# Designing an antibody Fv against NSJP_0417

The target was the UPF0235 protein NSJP_0417 from Nitrospira.

Target sequence: MTTSLLCDGKDGTVLTIHLQPKSSRTAWVGKRGDALKVRVAAAPVDGEANDALIAFLAGEFDVAARAISIESGFTGRRKRLLIRGVSARQLEARLSRYGWW

Starting Fv, numbered sequentially along each chain: VH: EVQLQESGPSLVKPSQTLSLTCSVTGDSITSGEWSWIRKFPGNKLEYMGYINYSGSTDYHPSLKSRISITRDTSKNQYYLQLNSVTTEDTATYYCARGDLPYWGQGTSVTVSS VL: DIVLTQSPATLSVTPGDSVSLSCRASQSVSMFLHWYQQKSHESPRLLIKYAKTRESGIPSRFSGSGSGTDFTLSINSVETEDFGMYFCQQSKSDPWTFGGGTKLEIK

Computed backbone of the complex, before any changes:
């Protein structure tokens, strides 16, 4: 059960992310408490890191990027993202291959 | 595994309505986005539009006056209707799932008298 | 609509050559640019998503680069199964659009 990491949201699922910008590549880092940590290969300026995060999650969850929105933490490293059109169960299934929980 | 399969007529007369069905297995059409894409003779691809998880649609502006994308969630199918076709609508029609790795096999449609 | 211009239109090579295919967008698409391969009578096959990320099962000889308006698909040491059409596609703005394609053919 992925209680604090994946929550029901409007028309989808809310995921809590801790973002690490300015990395050599974009990838999952792992589970960190109540968040999943993602590093992104993007400069830590303006919206570039957010675009990299959205693109990464869209590819990982097989959803269109337009279905992903940042609900809180737009300028911060701790972010809550709504991923529309998918359930928490579906996202948990996609993440299970990484063995974090 | 998600699979998509197009079905419908291969020949349609000008001024008629082209109607195609996409049958989806391995995932529910009540999640994600579900689209129609066509490839013209000469290898030109056009994203025609989609129906999403909530049943909302969005269409290519050039087609908006004559396209309709609908679904039947009980059959896990979604549909294309293209009205008032001309020979310029001759193409291979694909159904596809949102983030692009899942395409149907395509169905060839010729618009001819 | 965002126009994607692919060049060259045709690229004739010998197996073993390394090649680069270009896609230029009429306005920034950030990293929301994807590459497909399509062989005759087949459905398009996603190669690279989000400019640089290789899709699962795609050989490592395929790589993508670029951001904003200028993007490149590179094929290191072309193999005989690589001949066919290559398309770029943007998903930044509606409507999503495709480039006109590059045909990779045997010299």
């Amino acid at each position: 059960m992925t209680t604090s990491l994946l929550c029901d949201g409007k028309d989808g699922t809310v995921l809590t992310i801790h973002l690490q910008p300015k990395s050599s590549r974009t990838a999952w880092v792992g589970k960190r408490g109540d968040a999943l940590k993602v590093r992104v290969a993007a400069a830590p300026v303006d919206g570039e890191a957010n675009d990299a995060l959205i693109a990464f999650l869209a590819g990982e969850f097989d959803v269109a990027a337009r279905a992903i929105s940042i609900e809180s933490g737009f300028t911060g490293r701790r972010k809550r993202l709504l991923i529309r059109g998918v359930s928490a169960r579906q996202l948990e299934a996609r993440l299970s291959r990484y063995g974090w929980w | 595994e998600v699979q998509l399969q197009e079905s419908g007529p291969s020949l349609v007369k000008p001024s008629q309505t082209l109607s195609l069905t996409c049958s989806v297995t391995g995932d529910s059409i009540t999640s994600g986005e579900w689209s129609w894409i066509r490839k013209f003779p000469g290898n030109k691809l056009e994203y025609m539009g989609y129906i999403n998880y909530s049943g909302s649609t969005d269409y290519h502006p050039s087609l908006k006056s004559r396209i309709s994308i609908t679904r039947d969630t009980s059959k896990n199918q979604y549909y294309l209707q293209l009205n008032s076709v001309t020979t310029e609508d001759t193409a291979t029609y694909y159904c596809a799932r949102g983030d692009l790795p899942y395409w149907g096999q395509g169905t060839s449609v010729t618009v001819s008298s | 609509d965002i126009v994607l211009t692919q060049s060259p239109a045709t690229l004739s090579v010998t197996p073993g050559d390394s090649v680069s295919l270009s896609c230029r967008a009429s306005q920034s698409v950030s990293m929301f640019l994807h590459w497909y391969q399509q062989k005759s009578h087949e459905s398009p096959r996603l190669l690279i998503k989000y400019a640089k990320t290789r899709e699962s099962g795609i050989p490592s000889r395929f790589s993508g680069s670029g951001s904003g308006t200028d993007f490149t698909l590179s094929i290191n040491s072309v193999e005989t199964e690589d001949f066919g059409m290559y398309f770029c596609q943007q998903s930044k703005s509606d409507p999503w659009t495709f480039g006109g394609g590059t045909k990779l053919e045997i010299k």

All structures and binding outcomes here were computed predictions, not experimental measurements.

## Step 1: heavy-chain D99W / light-chain D94W

With D99W/D94W, the binder was predicted to bind far less tightly, and the starting design remained the template. Heavy-chain D99, in CDR-H3, had grazed target A58 and V63, while light-chain D94, in CDR-L3, had formed a salt bridge with target R66. The variant could not be placed reliably. Added bulk or the lost charge pair could have been responsible.

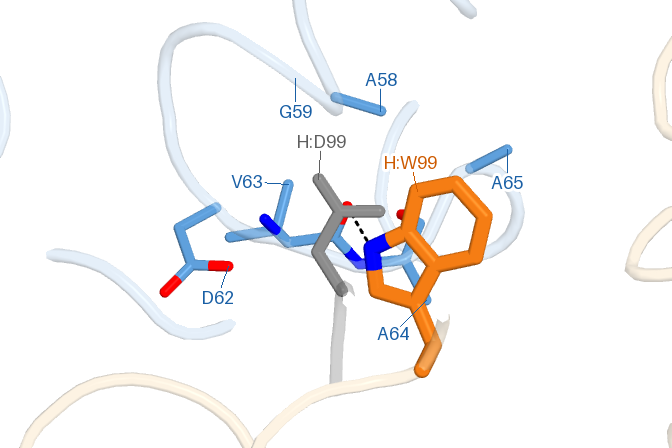
Heavy-chain D99W near target A58 and D62 to A65, with the old side chain gray, the new one orange and target residues blue. Throughout, dashed lines are the polar contacts of just the one model drawn; a bond that most other predictions lack is treated as absent in the text.

## Step 2: heavy-chain D99N

With D99N in place, the modelled target was engaged better, and this variant became the template. Asparagine hydrogen-bonded to the backbone of target V63, and heavy-chain Y47 gained a hydrogen bond to target R66. The amide probably helped by supplying a donor and removing a negative charge near target D62.

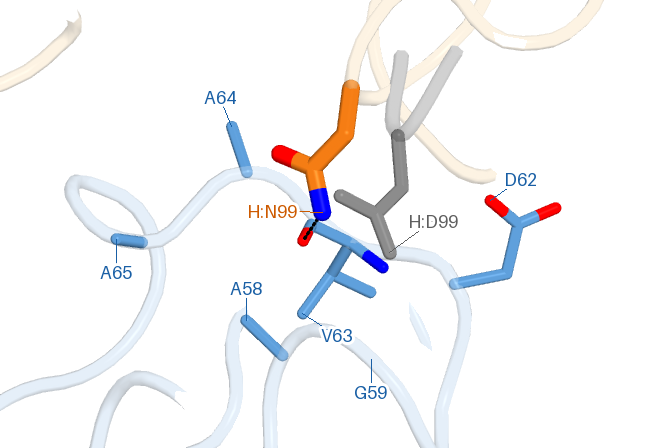
Heavy-chain D99N beside target A58, D62, V63 and A64.

## Step 3: light-chain Y50V

With Y50V in place, predicted binding stayed level, and the template was kept. The CDR-L2 tyrosine had rested against target helix residues A55 and A58; valine reached only A55. New hydrogen bonds from heavy-chain S31 and N99 may have compensated.

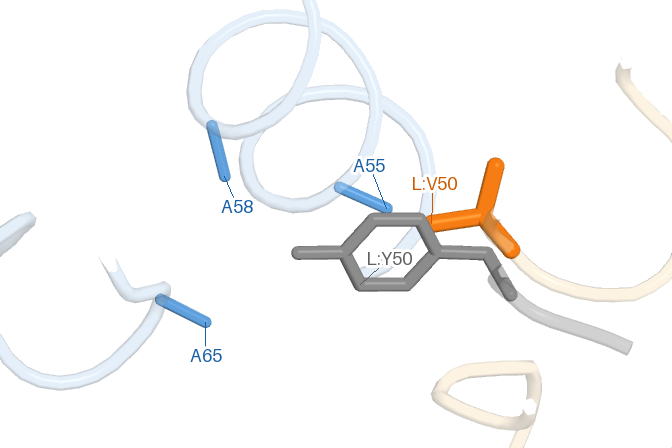
Light-chain Y50V beside target A55, A58 and A65.

## Step 4: heavy-chain Y53N

With Y53N, the binder was expected to bind about as tightly, so the template stood. In CDR-H2, tyrosine had covered target D11, R84 and G85, whereas asparagine lay against G85 alone. The ring's wider contact apparently added little.

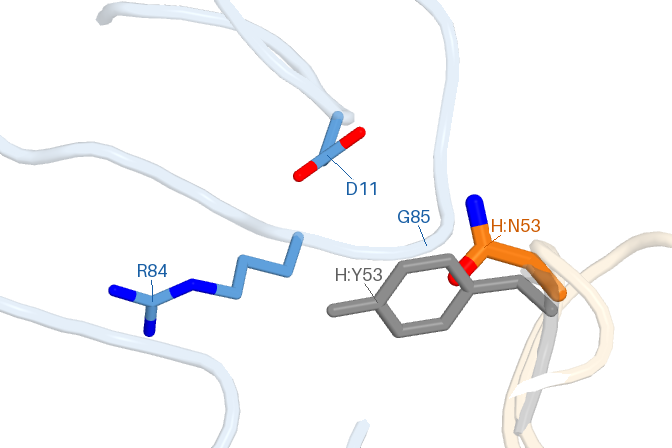
Heavy-chain Y53N beside target D11, R84 and G85.

## Step 5: heavy-chain R97Y / light-chain D94Y

With R97Y/D94Y, predicted engagement was far worse than the template's, and the pair was discarded. Heavy-chain R97, in CDR-H3, had formed a salt bridge with target D62, although close to the like-charged target R94. Light-chain D94 had paired with target R66. Both charges were removed together, and no dependable binding geometry emerged.

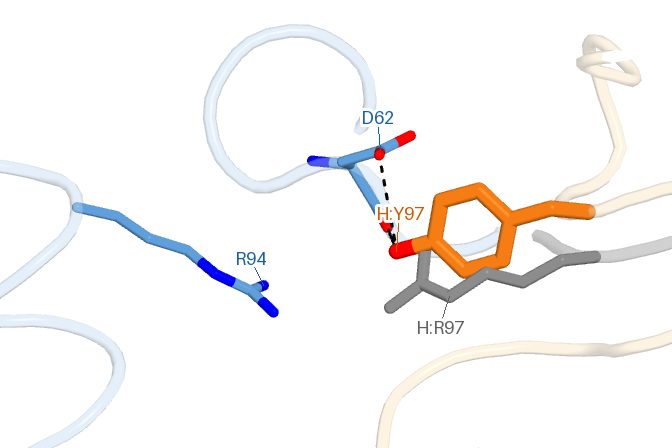
Heavy-chain R97Y with target D62 and R94.

## Step 6: heavy-chain I29L/P101K

With I29L/P101K in place, predicted binding rose, giving a new template. Neither isoleucine nor leucine at CDR-H1 position 29 touched the target steadily, and lysine in CDR-H3, like proline, only brushed target D62. Elsewhere, heavy-chain S31 gained a hydrogen bond to the target G85 backbone, and light-chain Y50 reached target A65. Direct contacts did not explain the gain; altered loop shape or a positive charge near D62 might have contributed.

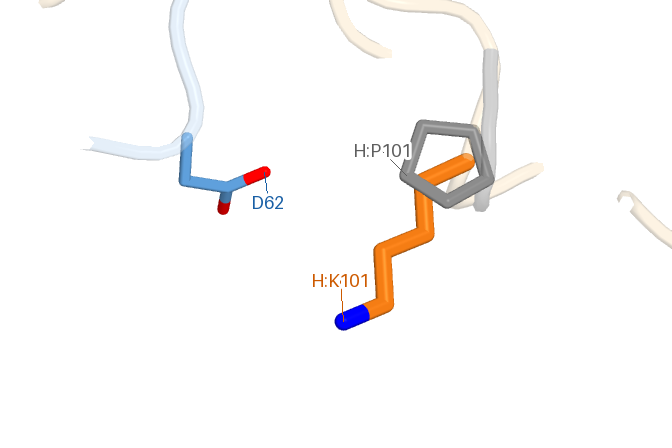
Heavy-chain P101K near target D62.

## Step 7: heavy-chain E33Y

With E33Y, the binder was predicted to bind far less tightly, and glutamate was retained. This CDR-H1 residue had lain against target R66 and formed a salt bridge with it. Tyrosine, larger and uncharged, left no reliable model of the complex. This single substitution suggested that R66 depended on a compact acidic partner here.

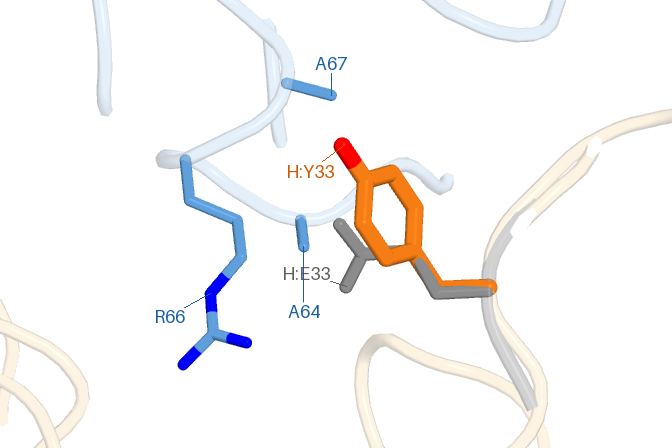
Heavy-chain E33Y beside target A64, R66 and A67.

## Step 8: heavy-chain Y50I / light-chain W96F

With Y50I/W96F, the modelled target was engaged far worse, and the template was kept. Heavy-chain Y50, in CDR-H2, had pressed against target R66, which isoleucine scarcely reached. In CDR-L3, phenylalanine kept tryptophan's contact with R66 but lost target A64, which heavy-chain N99 picked up. Loosening the enclosure of R66 on two sides was a plausible cause.

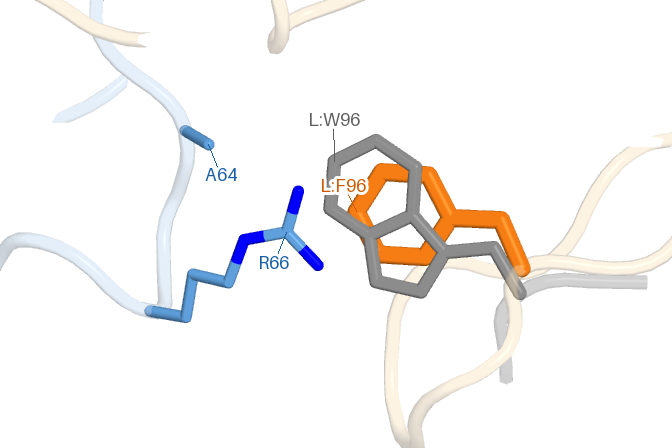
Light-chain W96F beside target A64 and R66.

## Step 9: heavy-chain G98N / light-chain K49H

With G98N/K49H, predicted binding held level, and neither was adopted. In CDR-H3, glycine had skimmed target A64; asparagine hydrogen-bonded to the target D62 backbone and contacted V63. However, heavy-chain R97 and N99 lost their hydrogen bonds to D62, suggesting an exchange of partners with no net gain. Light-chain framework position 49 stayed at the fringe of target G59.

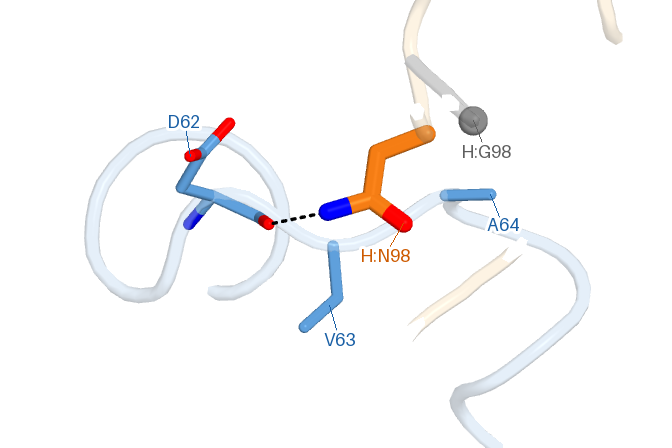
Heavy-chain G98N beside target D62, V63 and A64.

## Step 10: heavy-chain Y53L/Y102S

With Y53L/Y102S, the binder was predicted to bind less tightly, so both tyrosines stayed. Leucine kept target D11 and G85 but lost R84, and serine in CDR-H3 gave up a marginal contact with target D62. Heavy-chain S31 and G32 also lost their hydrogen bonds to the G85 backbone. That probably mattered more than R84, whose contact had been dispensable in step 4.

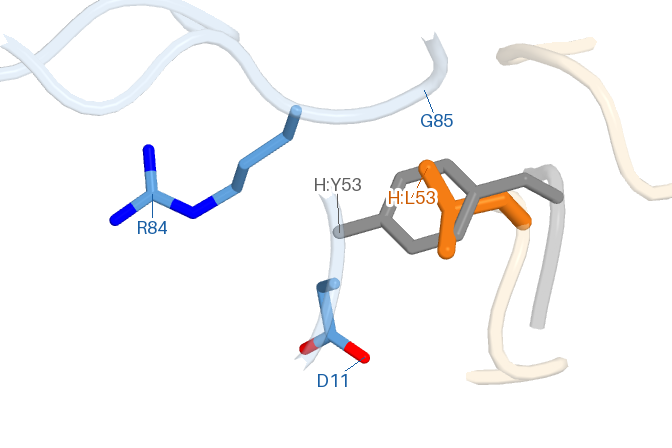
Heavy-chain Y53L beside target D11, R84 and G85.

## Step 11: heavy-chain Y53H / light-chain W96Y

With Y53H/W96Y, predicted engagement improved, and both entered the template. Histidine still lay against target R84 and G85, while adding hydrogen bonds to the side chain and backbone of target D11. Light-chain Y96 gave up target A64 but both contacted and hydrogen-bonded to R66. Each ring thus combined packing with a polar bond, although their contributions could not be separated.

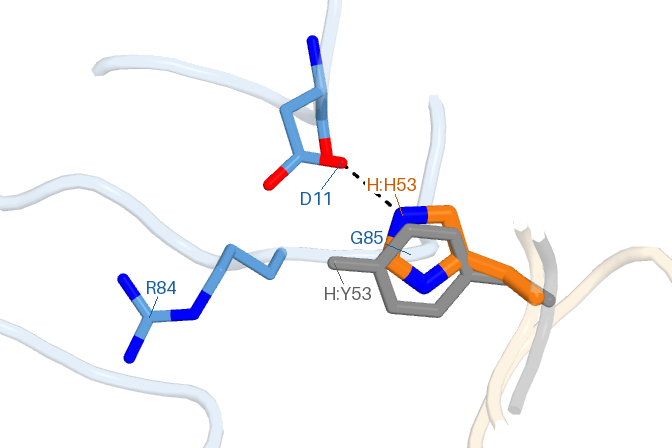
Heavy-chain Y53H beside target D11, R84 and G85.

## Step 12: heavy-chain N99L

With N99L in place, predicted binding fell, and asparagine was retained. In this template it hydrogen-bonded to target D62. Leucine, similar in size but nonpolar, made only glancing contact with target V63 and A64, and light-chain M31 lost contact with target D51. The position seemed to reward hydrogen bonding over hydrophobicity.

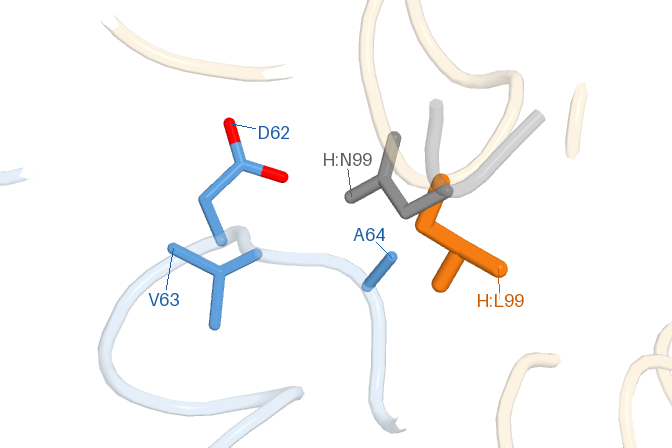
Heavy-chain N99L beside target D62, V63 and A64.

## Step 13: heavy-chain N99H / light-chain M31F

With N99H/M31F, the binder was expected to bind less tightly, and the template stood. Histidine preserved the hydrogen bond to target D62 and also leaned against it. In CDR-L1, methionine had covered target D51, A52 and A55; phenylalanine traded A55 for E48. Either ring might have fitted poorly, but the contacts did not settle the cause.

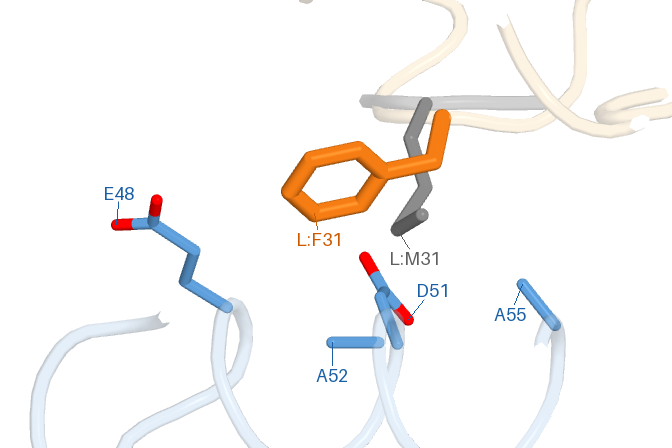
Light-chain M31F beside target E48, D51, A52 and A55.

## Step 14: heavy-chain S35G/Y50N

With S35G/Y50N, the modelled target was engaged about as well, and the template was unchanged. Glycine in CDR-H1 lost serine's faint contact with target R66, and asparagine hardly reached that arginine. New hydrogen bonds from heavy-chain N99 and Y102 to target D62 may have offset this. The ring at heavy-chain position 50 was therefore replaceable here, so its loss alone might not explain step 8.

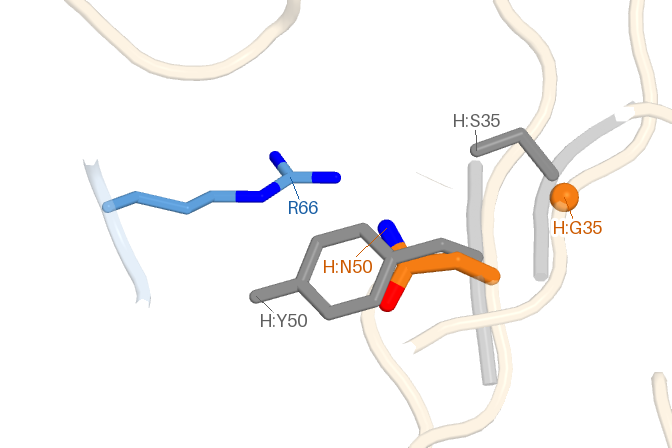
Heavy-chain Y50N/S35G near target R66.

## Step 15: heavy-chain H53R / light-chain Y50F

With H53R/Y50F, predicted binding dropped, and both were discarded. Arginine lost the hydrogen bonds to target D11 and contact with R84, keeping only G85. Heavy-chain S31 and G32 lost their bonds to target G85, and S31 its bond to target Q90. Light-chain F50 preserved tyrosine's contacts with target A55, A58 and A65. Suspicion therefore fell on arginine, long and positively charged beside target R84.

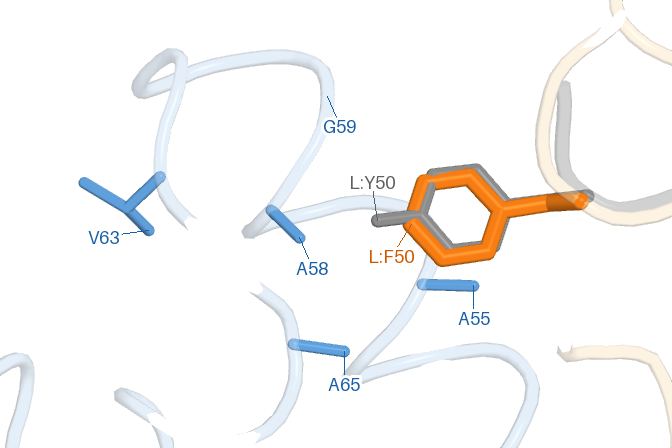
Light-chain Y50F beside target A55, A58 and A65.

## Step 16: light-chain S30G/Y50N

With S30G/Y50N, the binder was predicted to bind about as tightly, and the template was kept. Glycine removed a CDR-L1 hydrogen bond to target D51, and asparagine retained only target A55 of the three alanines. Light-chain F32 also lost target I54. As in step 3, this side of the interface seemed forgiving.

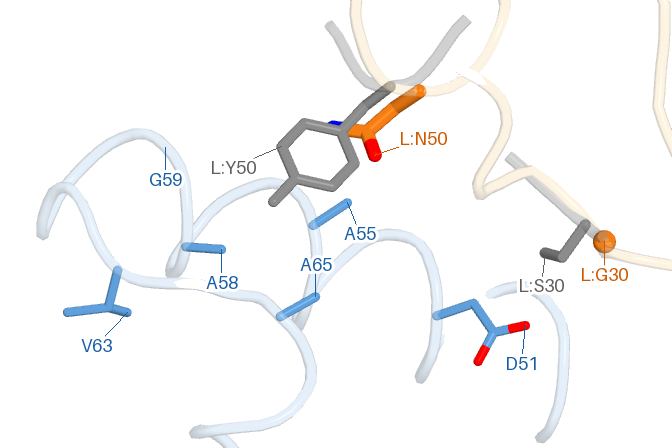
Light-chain Y50N/S30G beside target D51, A55, A58 and A65.

## Step 17: heavy-chain R97Q

With R97Q, predicted engagement matched the template's, and arginine stayed. It had hydrogen-bonded to the backbone of target D62, which glutamine only grazed. Heavy-chain K101 formed a salt bridge with D62, plausibly compensating. This also hinted that step 5 had suffered from tyrosine's bulk or from losing light-chain D94.

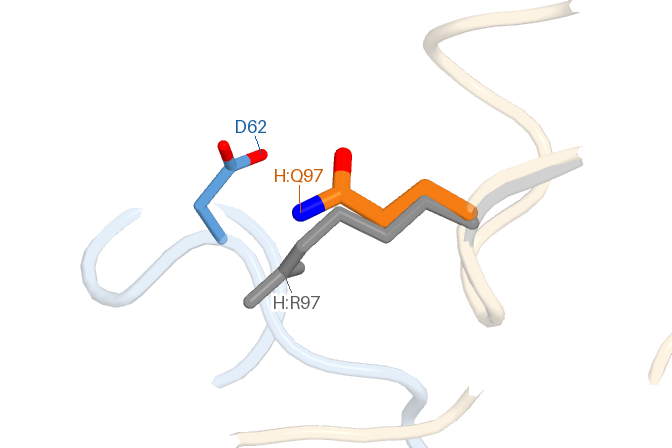
Heavy-chain R97Q near target D62.

## Step 18: light-chain Y96D

With Y96D in place, predicted binding fell, and tyrosine was retained. Aspartate replaced the ring's packing and hydrogen bond to target R66 with a salt bridge. However, light-chain D94 lost its own bridge to R66, and light-chain F32 lost target I54 and A55. The extra acid apparently displaced an existing partner while sacrificing aromatic cover.

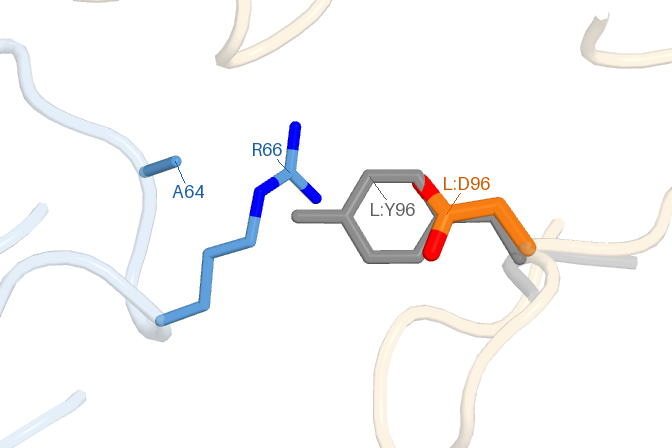
Light-chain Y96D beside target A64 and R66.

## The resulting design

The overall best was the step 11 template, carrying heavy-chain I29L/Y53H/D99N/P101K and light-chain W96Y. It was predicted to bind far better than the starting design, with a confidently modelled interface.

Final sequence: VH: EVQLQESGPSLVKPSQTLSLTCSVTGDSLTSGEWSWIRKFPGNKLEYMGYINHSGSTDYHPSLKSRISITRDTSKNQYYLQLNSVTTEDTATYYCARGNLKYWGQGTSVTVSS VL: DIVLTQSPATLSVTPGDSVSLSCRASQSVSMFLHWYQQKSHESPRLLIKYAKTRESGIPSRFSGSGSGTDFTLSINSVETEDFGMYFCQQSKSDPYTFGGGTKLEIK

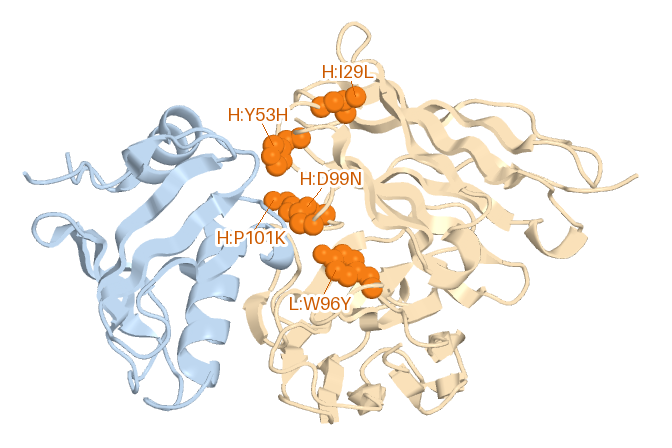
The final complex, with the target pale blue, the binder pale orange and side chains differing from the start shown as orange spheres.

## What the target wanted from a binder

The predictions favored surrounding target R66 with acids and rings: salt bridges from heavy-chain E33 and light-chain D94, and packing plus a hydrogen bond from light-chain Y96, supported by heavy-chain Y47 and Y50. The evidence was clearest for E33, since D94 was never changed alone.

At target D62, they favored a small neutral donor at heavy-chain 99, with a basic residue nearby at 97 or 101. At target D11 and G85, the best model used a compact polar ring, heavy-chain H53, alongside hydrogen bonds from heavy-chain S31 and G32. The alanine-rich target surface around A55 was covered by light-chain M31, F32 and Y50, although position 50 accepted smaller residues.

The predictions argued against aromatic replacements for the acids at R66, an extra acid at light-chain 96, leucine and possibly bulky rings at heavy-chain 99, and substitutions that disturbed the hydrogen bonds to the target G85 backbone.